# Substitutions in a minibinder against a DUF35 domain-containing protein

The target, from a Halobacteriales DUF35 domain-containing protein: MTDGRLTTAGWQDALGDGRLLGQECADCGHVTAAPKAACARCGSRALETVELPEEGTVYSATRIEVAPEGFDAPYRVGIVTLGDGRVMARLEGDADIGEAVSFRGASSTPEGPAPLFG

The starting minibinder, 91 residues long: NIFEDADGNVVRAEIRSKKGKIEERVYDVDDVDPLDLAKLGFEEGDEVEVLLVVRLGKRKMVATLKQTIDEDASETLREHIRYMIRQLRNQ

The site centres on the target's strand Y59–V66 and the following loop, A67–F71, with neighbouring strands and loops on either side. The binder's fourth strand pairs with that strand through backbone hydrogen bonds, while its helix lies across the adjoining surface. The structures and effects on binding described here are computed, not measured, however believable they seem.

Each candidate is made from the parent, the best design so far, and its substitutions carry forward only where stated. Target residues are always identified as such; all others are the binder's.

## Candidate 1: D70Q and M84F

Q: Loop residue D70 lies against target Y59 and hydrogen-bonds to it, while helix residue M84 grazes target I64. What do glutamine and phenylalanine do here?

A: Predicted affinity is about unchanged. F84 reaches target T62, I64 and V77, while Q70 keeps its contact but loses the hydrogen bond. The effects may cancel, or both may be small.

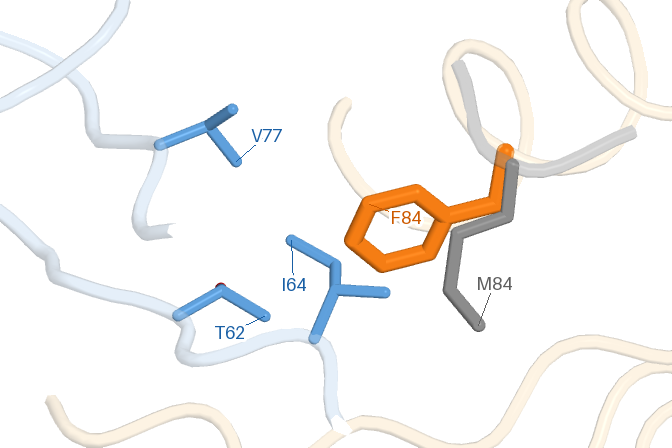
M84F beside target T62, I64 and V77, with the old side chain gray, the new one orange and target residues blue. Each close-up shows one of several predicted models, with close polar atoms joined by dashes; some don't hold up in repeat predictions, and the text doesn't count them.

## Candidate 2: E24D

Q: E24, on the second strand, has no lasting contact with the target. Does shortening it matter?

A: Predicted binding stays much the same. D24 makes no steady contact either and keeps the charge, which probably explains the result.

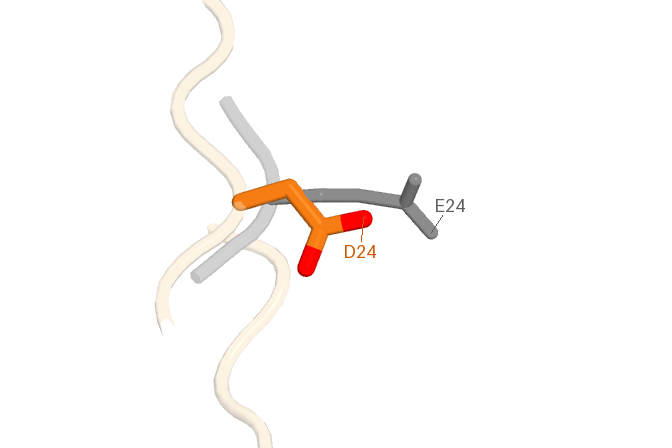
E24D, with no target residue near enough to draw.

## Candidate 3: E71D

Q: Loop residue E71 has no consistent partner on the target. How does aspartate fare?

A: It is expected neither to help nor to hurt. D71 also finds no partner, so the acid's length seems unimportant.

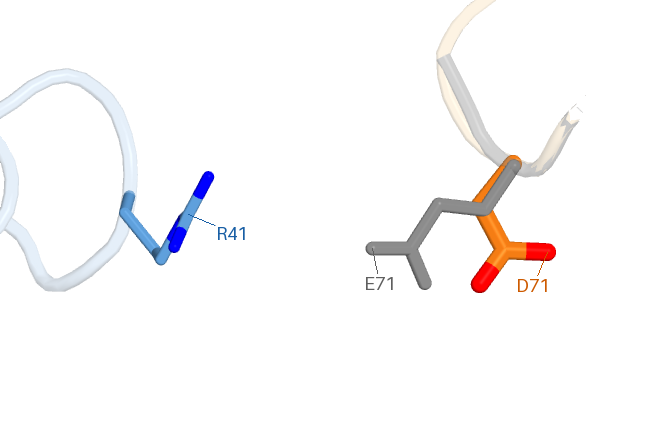
E71D near target R41.

## Candidate 4: M61K and K66H

Q: On the fourth strand, M61 nestles against target I64, A67 and P68, and K66 forms a salt bridge with target D96. What follows when they become lysine and histidine?

A: Predicted affinity decreases sharply. K61 trades those nonpolar contacts for a hydrogen bond to target Y75. H66 keeps its backbone bond to target A61 but loses the salt bridge. A charge in a greasy patch and a broken ion pair could each be costly.

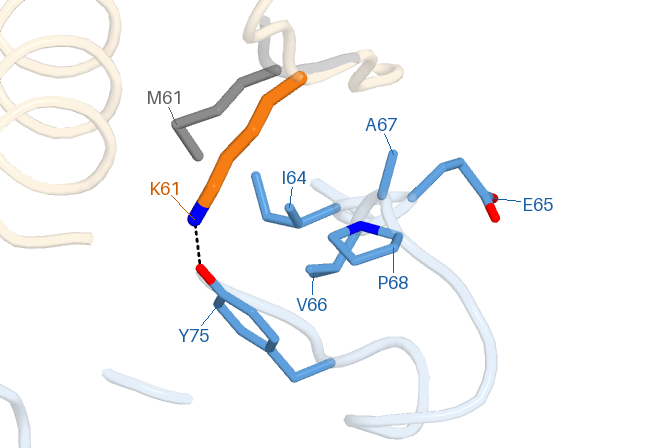
M61K among target I64, A67, P68 and Y75.

## Candidate 5: E47L and M84L

Q: E47, on the third strand, rests against target I97, and M84 only brushes target I64. What if both become leucine?

A: This candidate is predicted to bind more tightly and becomes the parent. L84 settles against target I64, whereas L47 hardly reaches target I97. Nearby, M61 shifts from target P68 to target F71, and R59 meets target P68. A better nonpolar fit at 84 is a plausible cause, but neither substitution is tested alone.

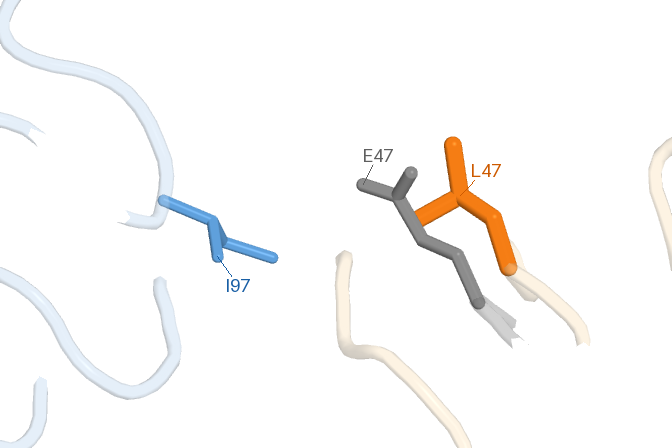
E47L beside target I97.

## Candidate 6: R86Q and L88R

Q: In the helix, R86 forms a salt bridge with target E111, and L88 touches target P68. What comes of removing one arginine and introducing another?

A: The pair is predicted to weaken binding greatly. Q86 loses the salt bridge, and although R88 still touches target P68, M61 parts from target I64 and F71. Both the lost ion pair and the new charge beside a nonpolar patch may contribute.

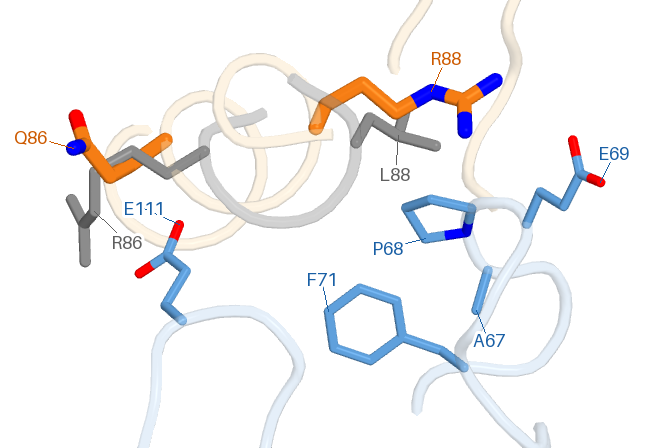
R86Q and L88R with target A67, P68, E69, F71 and E111.

## Candidate 7: L40F

Q: L40 sits in a loop without steady target contact. Does an aromatic ring change anything?

A: Predicted affinity increases, and L40F joins E47L and M84L in the parent. F40 makes no steady contact either. Elsewhere, L65 regains target T62 and K66 leaves target I97. These contacts do not explain the gain, which may be indirect.

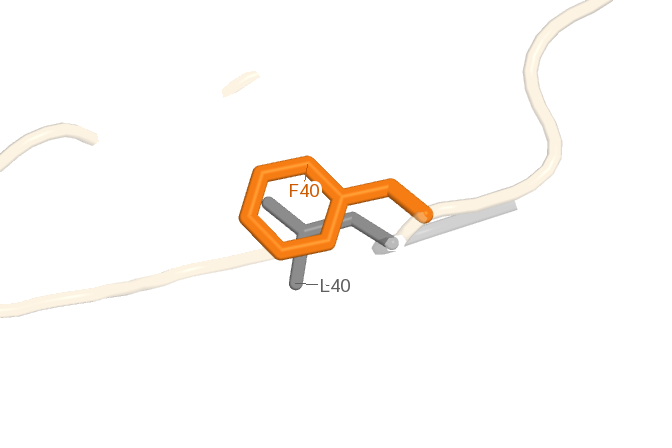
L40F, with no target residue within drawing range.

## Candidate 8: I2L

Q: I2, in the N-terminal loop, has no regular target contact. What does its isomer leucine do?

A: Predicted affinity holds level, presumably because L2 is equally uninvolved in the interface.

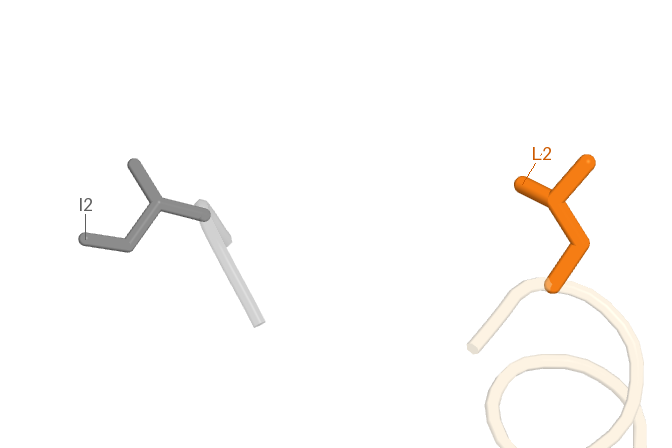
I2L, with the old binder overlaid on the new pose and no target residue close enough to show.

## Candidate 9: L84F and Q87K

Q: L84 contacts target I64. One helical turn along, Q87 touches target F71 and P110 and hydrogen-bonds to target E111. How do phenylalanine and lysine compare?

A: They are expected to hurt badly. F84 adds target T62, and K87 forms a salt bridge with target E111 but sits near the positive target R90. H80 also loses its hydrogen bond to target S60. Since F84 is tolerated in candidate 1, repulsion at 87 is the likelier cause, though the parents differ.

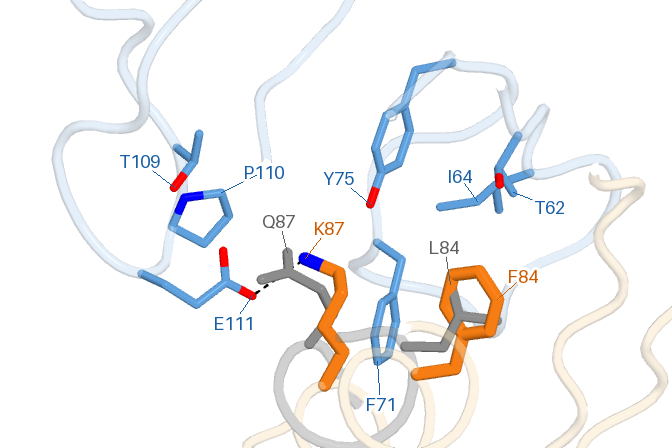
L84F and Q87K with target T62, I64, F71, P110 and E111.

## Candidate 10: D70Q and Q87F

Q: D70 hydrogen-bonds to target Y59, and Q87 to target E111. What happens with glutamine at 70 and phenylalanine at 87?

A: The candidate is predicted to bind far more weakly. Q70 keeps its bond this time. F87 touches target P68, F71 and P110 but cannot hydrogen-bond to target E111, and M61 loses target A67 and F71. The ring may both remove a polar link and crowd its neighbours.

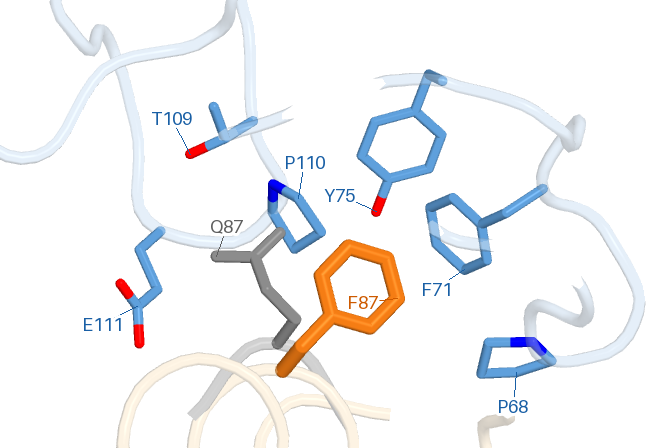
Q87F among target P68, F71, Y75, P110 and E111.

## Candidate 11: M61F and L65D

Q: Along the fourth strand, M61 contacts target I64, A67 and F71, and L65 leans on target T62. What do a ring and an acid bring?

A: Together they are predicted to diminish binding. F61 adds target P68 and D65 hydrogen-bonds to target T62, but E79 loses target I79 and M88. The cost of partly burying an acid, or a displaced helix, may outweigh the additions.

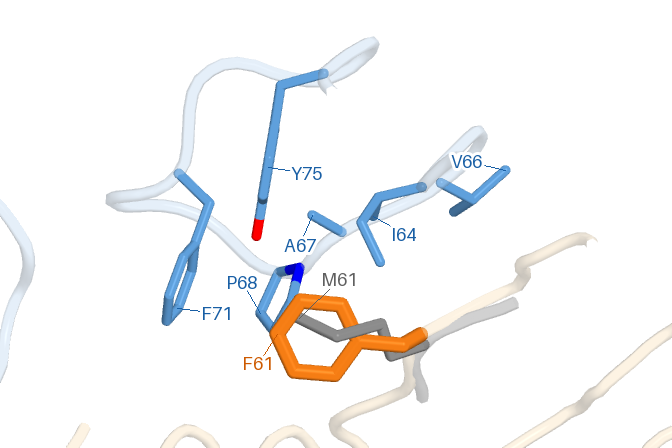
M61F beside target I64, A67, P68 and F71.

## Candidate 12: T76I and L84I

Q: T76 hydrogen-bonds to target Y59, and L84 meets target I64. How does isoleucine do at both helix positions?

A: Predicted affinity decreases. I76 touches target Y59 and I79 without the hydrogen bond, I84 retains target I64, and H80 loses close contacts with target S60, A61 and G78. The missing hydroxyl or altered branching may change how the helix sits.

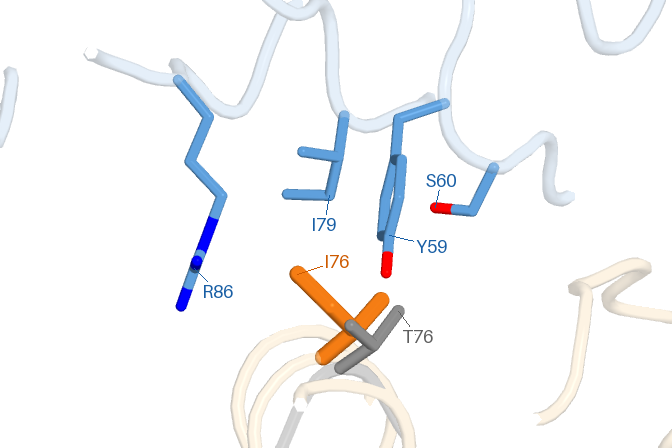
T76I with target Y59, S60, I79 and R86.

## Candidate 13: V62W

Q: V62 makes backbone hydrogen bonds with target E65 and V66 and lies against the latter. What does a much larger side chain do?

A: Predicted binding is essentially unaltered. W62 keeps the same interactions, suggesting that the backbone matters most here and that the side chain has room.

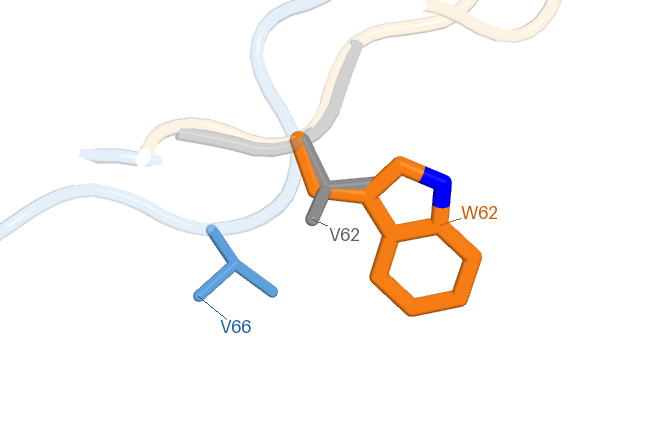
V62W beside target V66.

## Candidate 14: D70G

Q: D70 touches and hydrogen-bonds to target Y59. What if its side chain is removed?

A: There is no clear change in predicted affinity. G70 lets go of the target, while T76 gains a hydrogen bond and E79 a salt bridge, both with target R86. Either these compensate or the original contact contributes little.

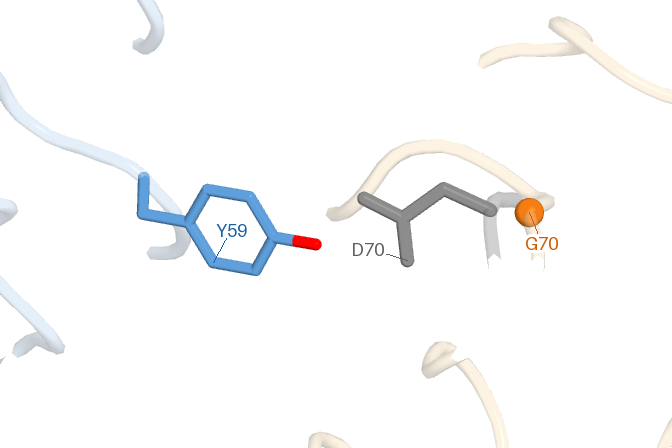
D70G beside target Y59.

## Candidate 15: M61F and Q91Y

Q: M61 sits against target I64, A67 and F71, and the terminal Q91 against target G70 and F71. What is the effect of making both aromatic?

A: The substitutions are predicted to weaken binding. F61 again adds target P68, and Y91 touches target E69 and F71, but E79 and H80 lose contacts. Both F61 candidates separate E79 from target M88, hinting that the ring shifts the helix, although M61F is never isolated.

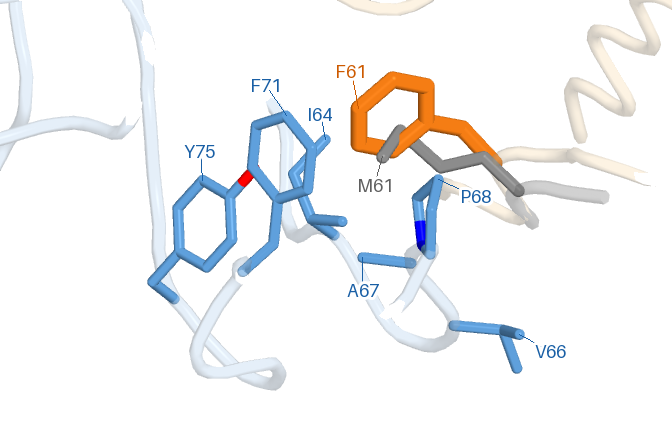
M61F with target I64, V66, A67, P68, F71 and Y75.

## Candidate 16: H80K and L88M

Q: Helix residue H80 hydrogen-bonds to target S60 and T62 and also touches target A61, G78, I79 and M88. L88 contacts target P68 and F71. How do lysine and methionine fare?

A: The candidate is predicted to bind about as tightly as the parent. K80 preserves both hydrogen bonds, while the binder's M88 only skims the target loop. Keeping those bonds may be enough, even though K66 loses its backbone bond to target A61.

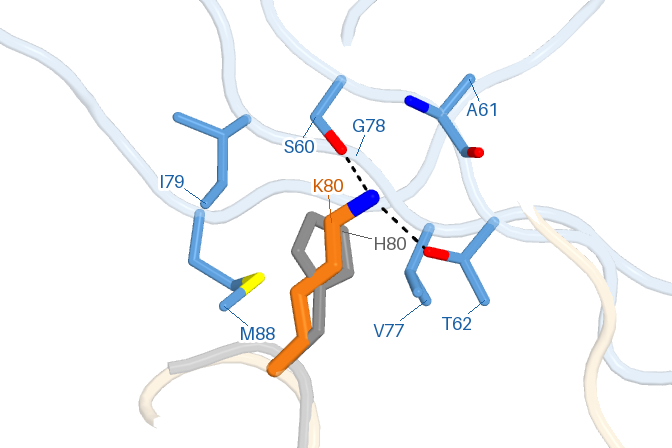
H80K among target S60, T62, G78, I79 and M88.

## Candidate 17: K60R and L88F

Q: K60, on the fourth strand, lightly brushes target V66, A67 and P68, and L88 rests on target P68 and F71. What results from enlarging both?

A: The change is expected to hurt. R60 remains peripheral, F88 keeps only target P68, and M61 and Q87 both lose target F71. The ring at 88 may fit this cluster less well than leucine.

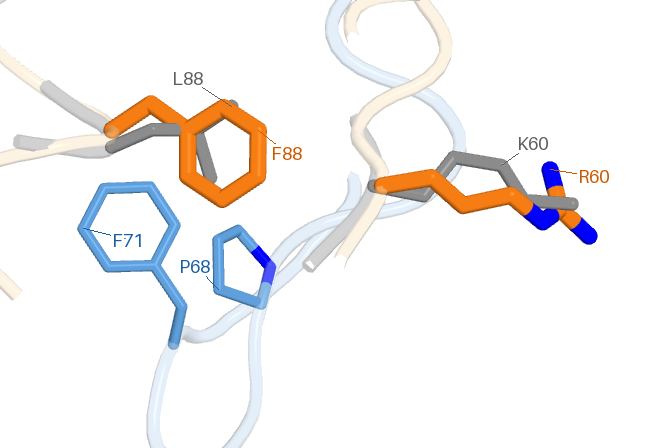
K60R and L88F near target P68 and F71.

## Candidate 18: D72E and L88R

Q: Early in the helix, D72 forms a salt bridge with target R86; near its end, L88 meets target P68 and F71. What do glutamate and arginine do?

A: Predicted affinity decreases. E72 loses the salt bridge, though E79 forms one with target R86 instead. R88 and M61 both lack contact with target F71. Alongside candidate 6, this suggests that arginine disturbs the nonpolar cluster, but D72E may share responsibility.

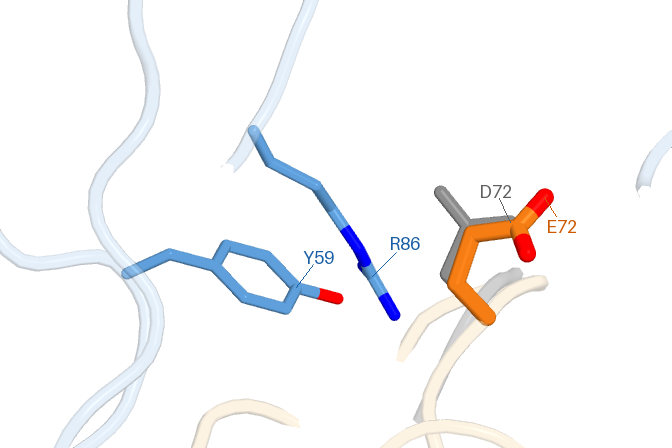
D72E near target Y59 and R86.

## Candidate 19: M61Y and V62M

Q: M61 contacts target I64, A67 and F71, and V62 pairs with the backbone of target E65 and V66. What happens with tyrosine and methionine side by side?

A: They are predicted to diminish binding severely. Y61 abandons those partners for target V66, and M62 retains only the bond to target E65. Because position 62 accepts tryptophan, tyrosine at 61 seems the likelier source of the frayed strand pairing.

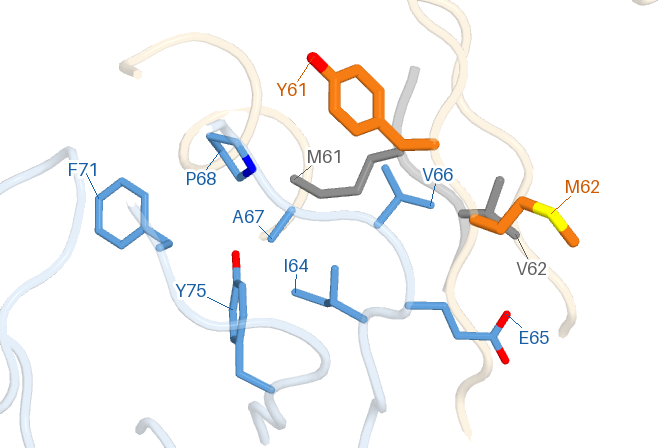
M61Y and V62M with target I64, E65, V66, A67 and F71.

## The resulting design

The best design overall is candidate 7, which carries L40F, E47L and M84L and is predicted to bind more tightly than the starting minibinder.

Its sequence: NIFEDADGNVVRAEIRSKKGKIEERVYDVDDVDPLDLAKFGFEEGDLVEVLLVVRLGKRKMVATLKQTIDEDASETLREHIRYLIRQLRNQ

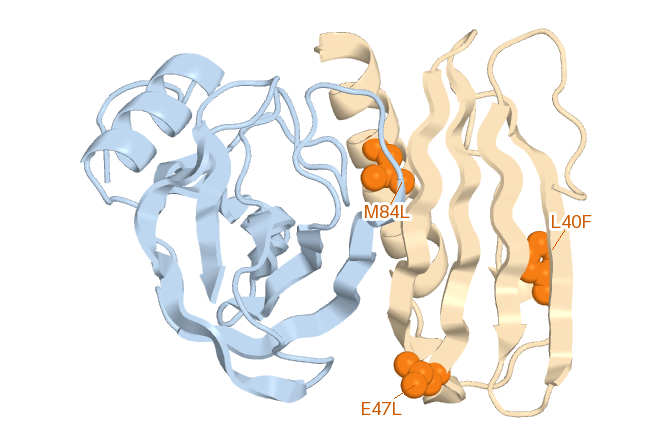
The whole final complex, with the target pale blue, the binder pale orange and side chains that differ from the start as orange spheres.

## What this target wants from a binder

The predictions favor a paired strand with a helix seated beside it. Binder positions 62, 64 and 66 supply the backbone hydrogen bonds, and K66 adds a salt bridge to target D96. Around target I64, A67, P68 and F71, the preference is for nonpolar, nonaromatic side chains: methionine at 61 and leucine at 84 and 88. L47 is favored in combination with L84, and F40 is favored without any steady target contact.

Along the helix, the predictions favor keeping polar partners matched: D72 with target R86, T76 with target Y59, a hydrogen-bonding side chain at 80 with target S60 and T62, and the binder's R86 and Q87 with target E111. Positions 2, 24, 62, 70 and 71 tolerate the single substitutions tried.

The predictions disfavor lysine or aromatic rings at 61, lysine or phenylalanine at 87, and arginine or phenylalanine at 88, although each of these warnings rests on paired substitutions. Several candidates gain a local contact while predicted affinity decreases, so a new contact should be weighed against what the rest of the interface loses.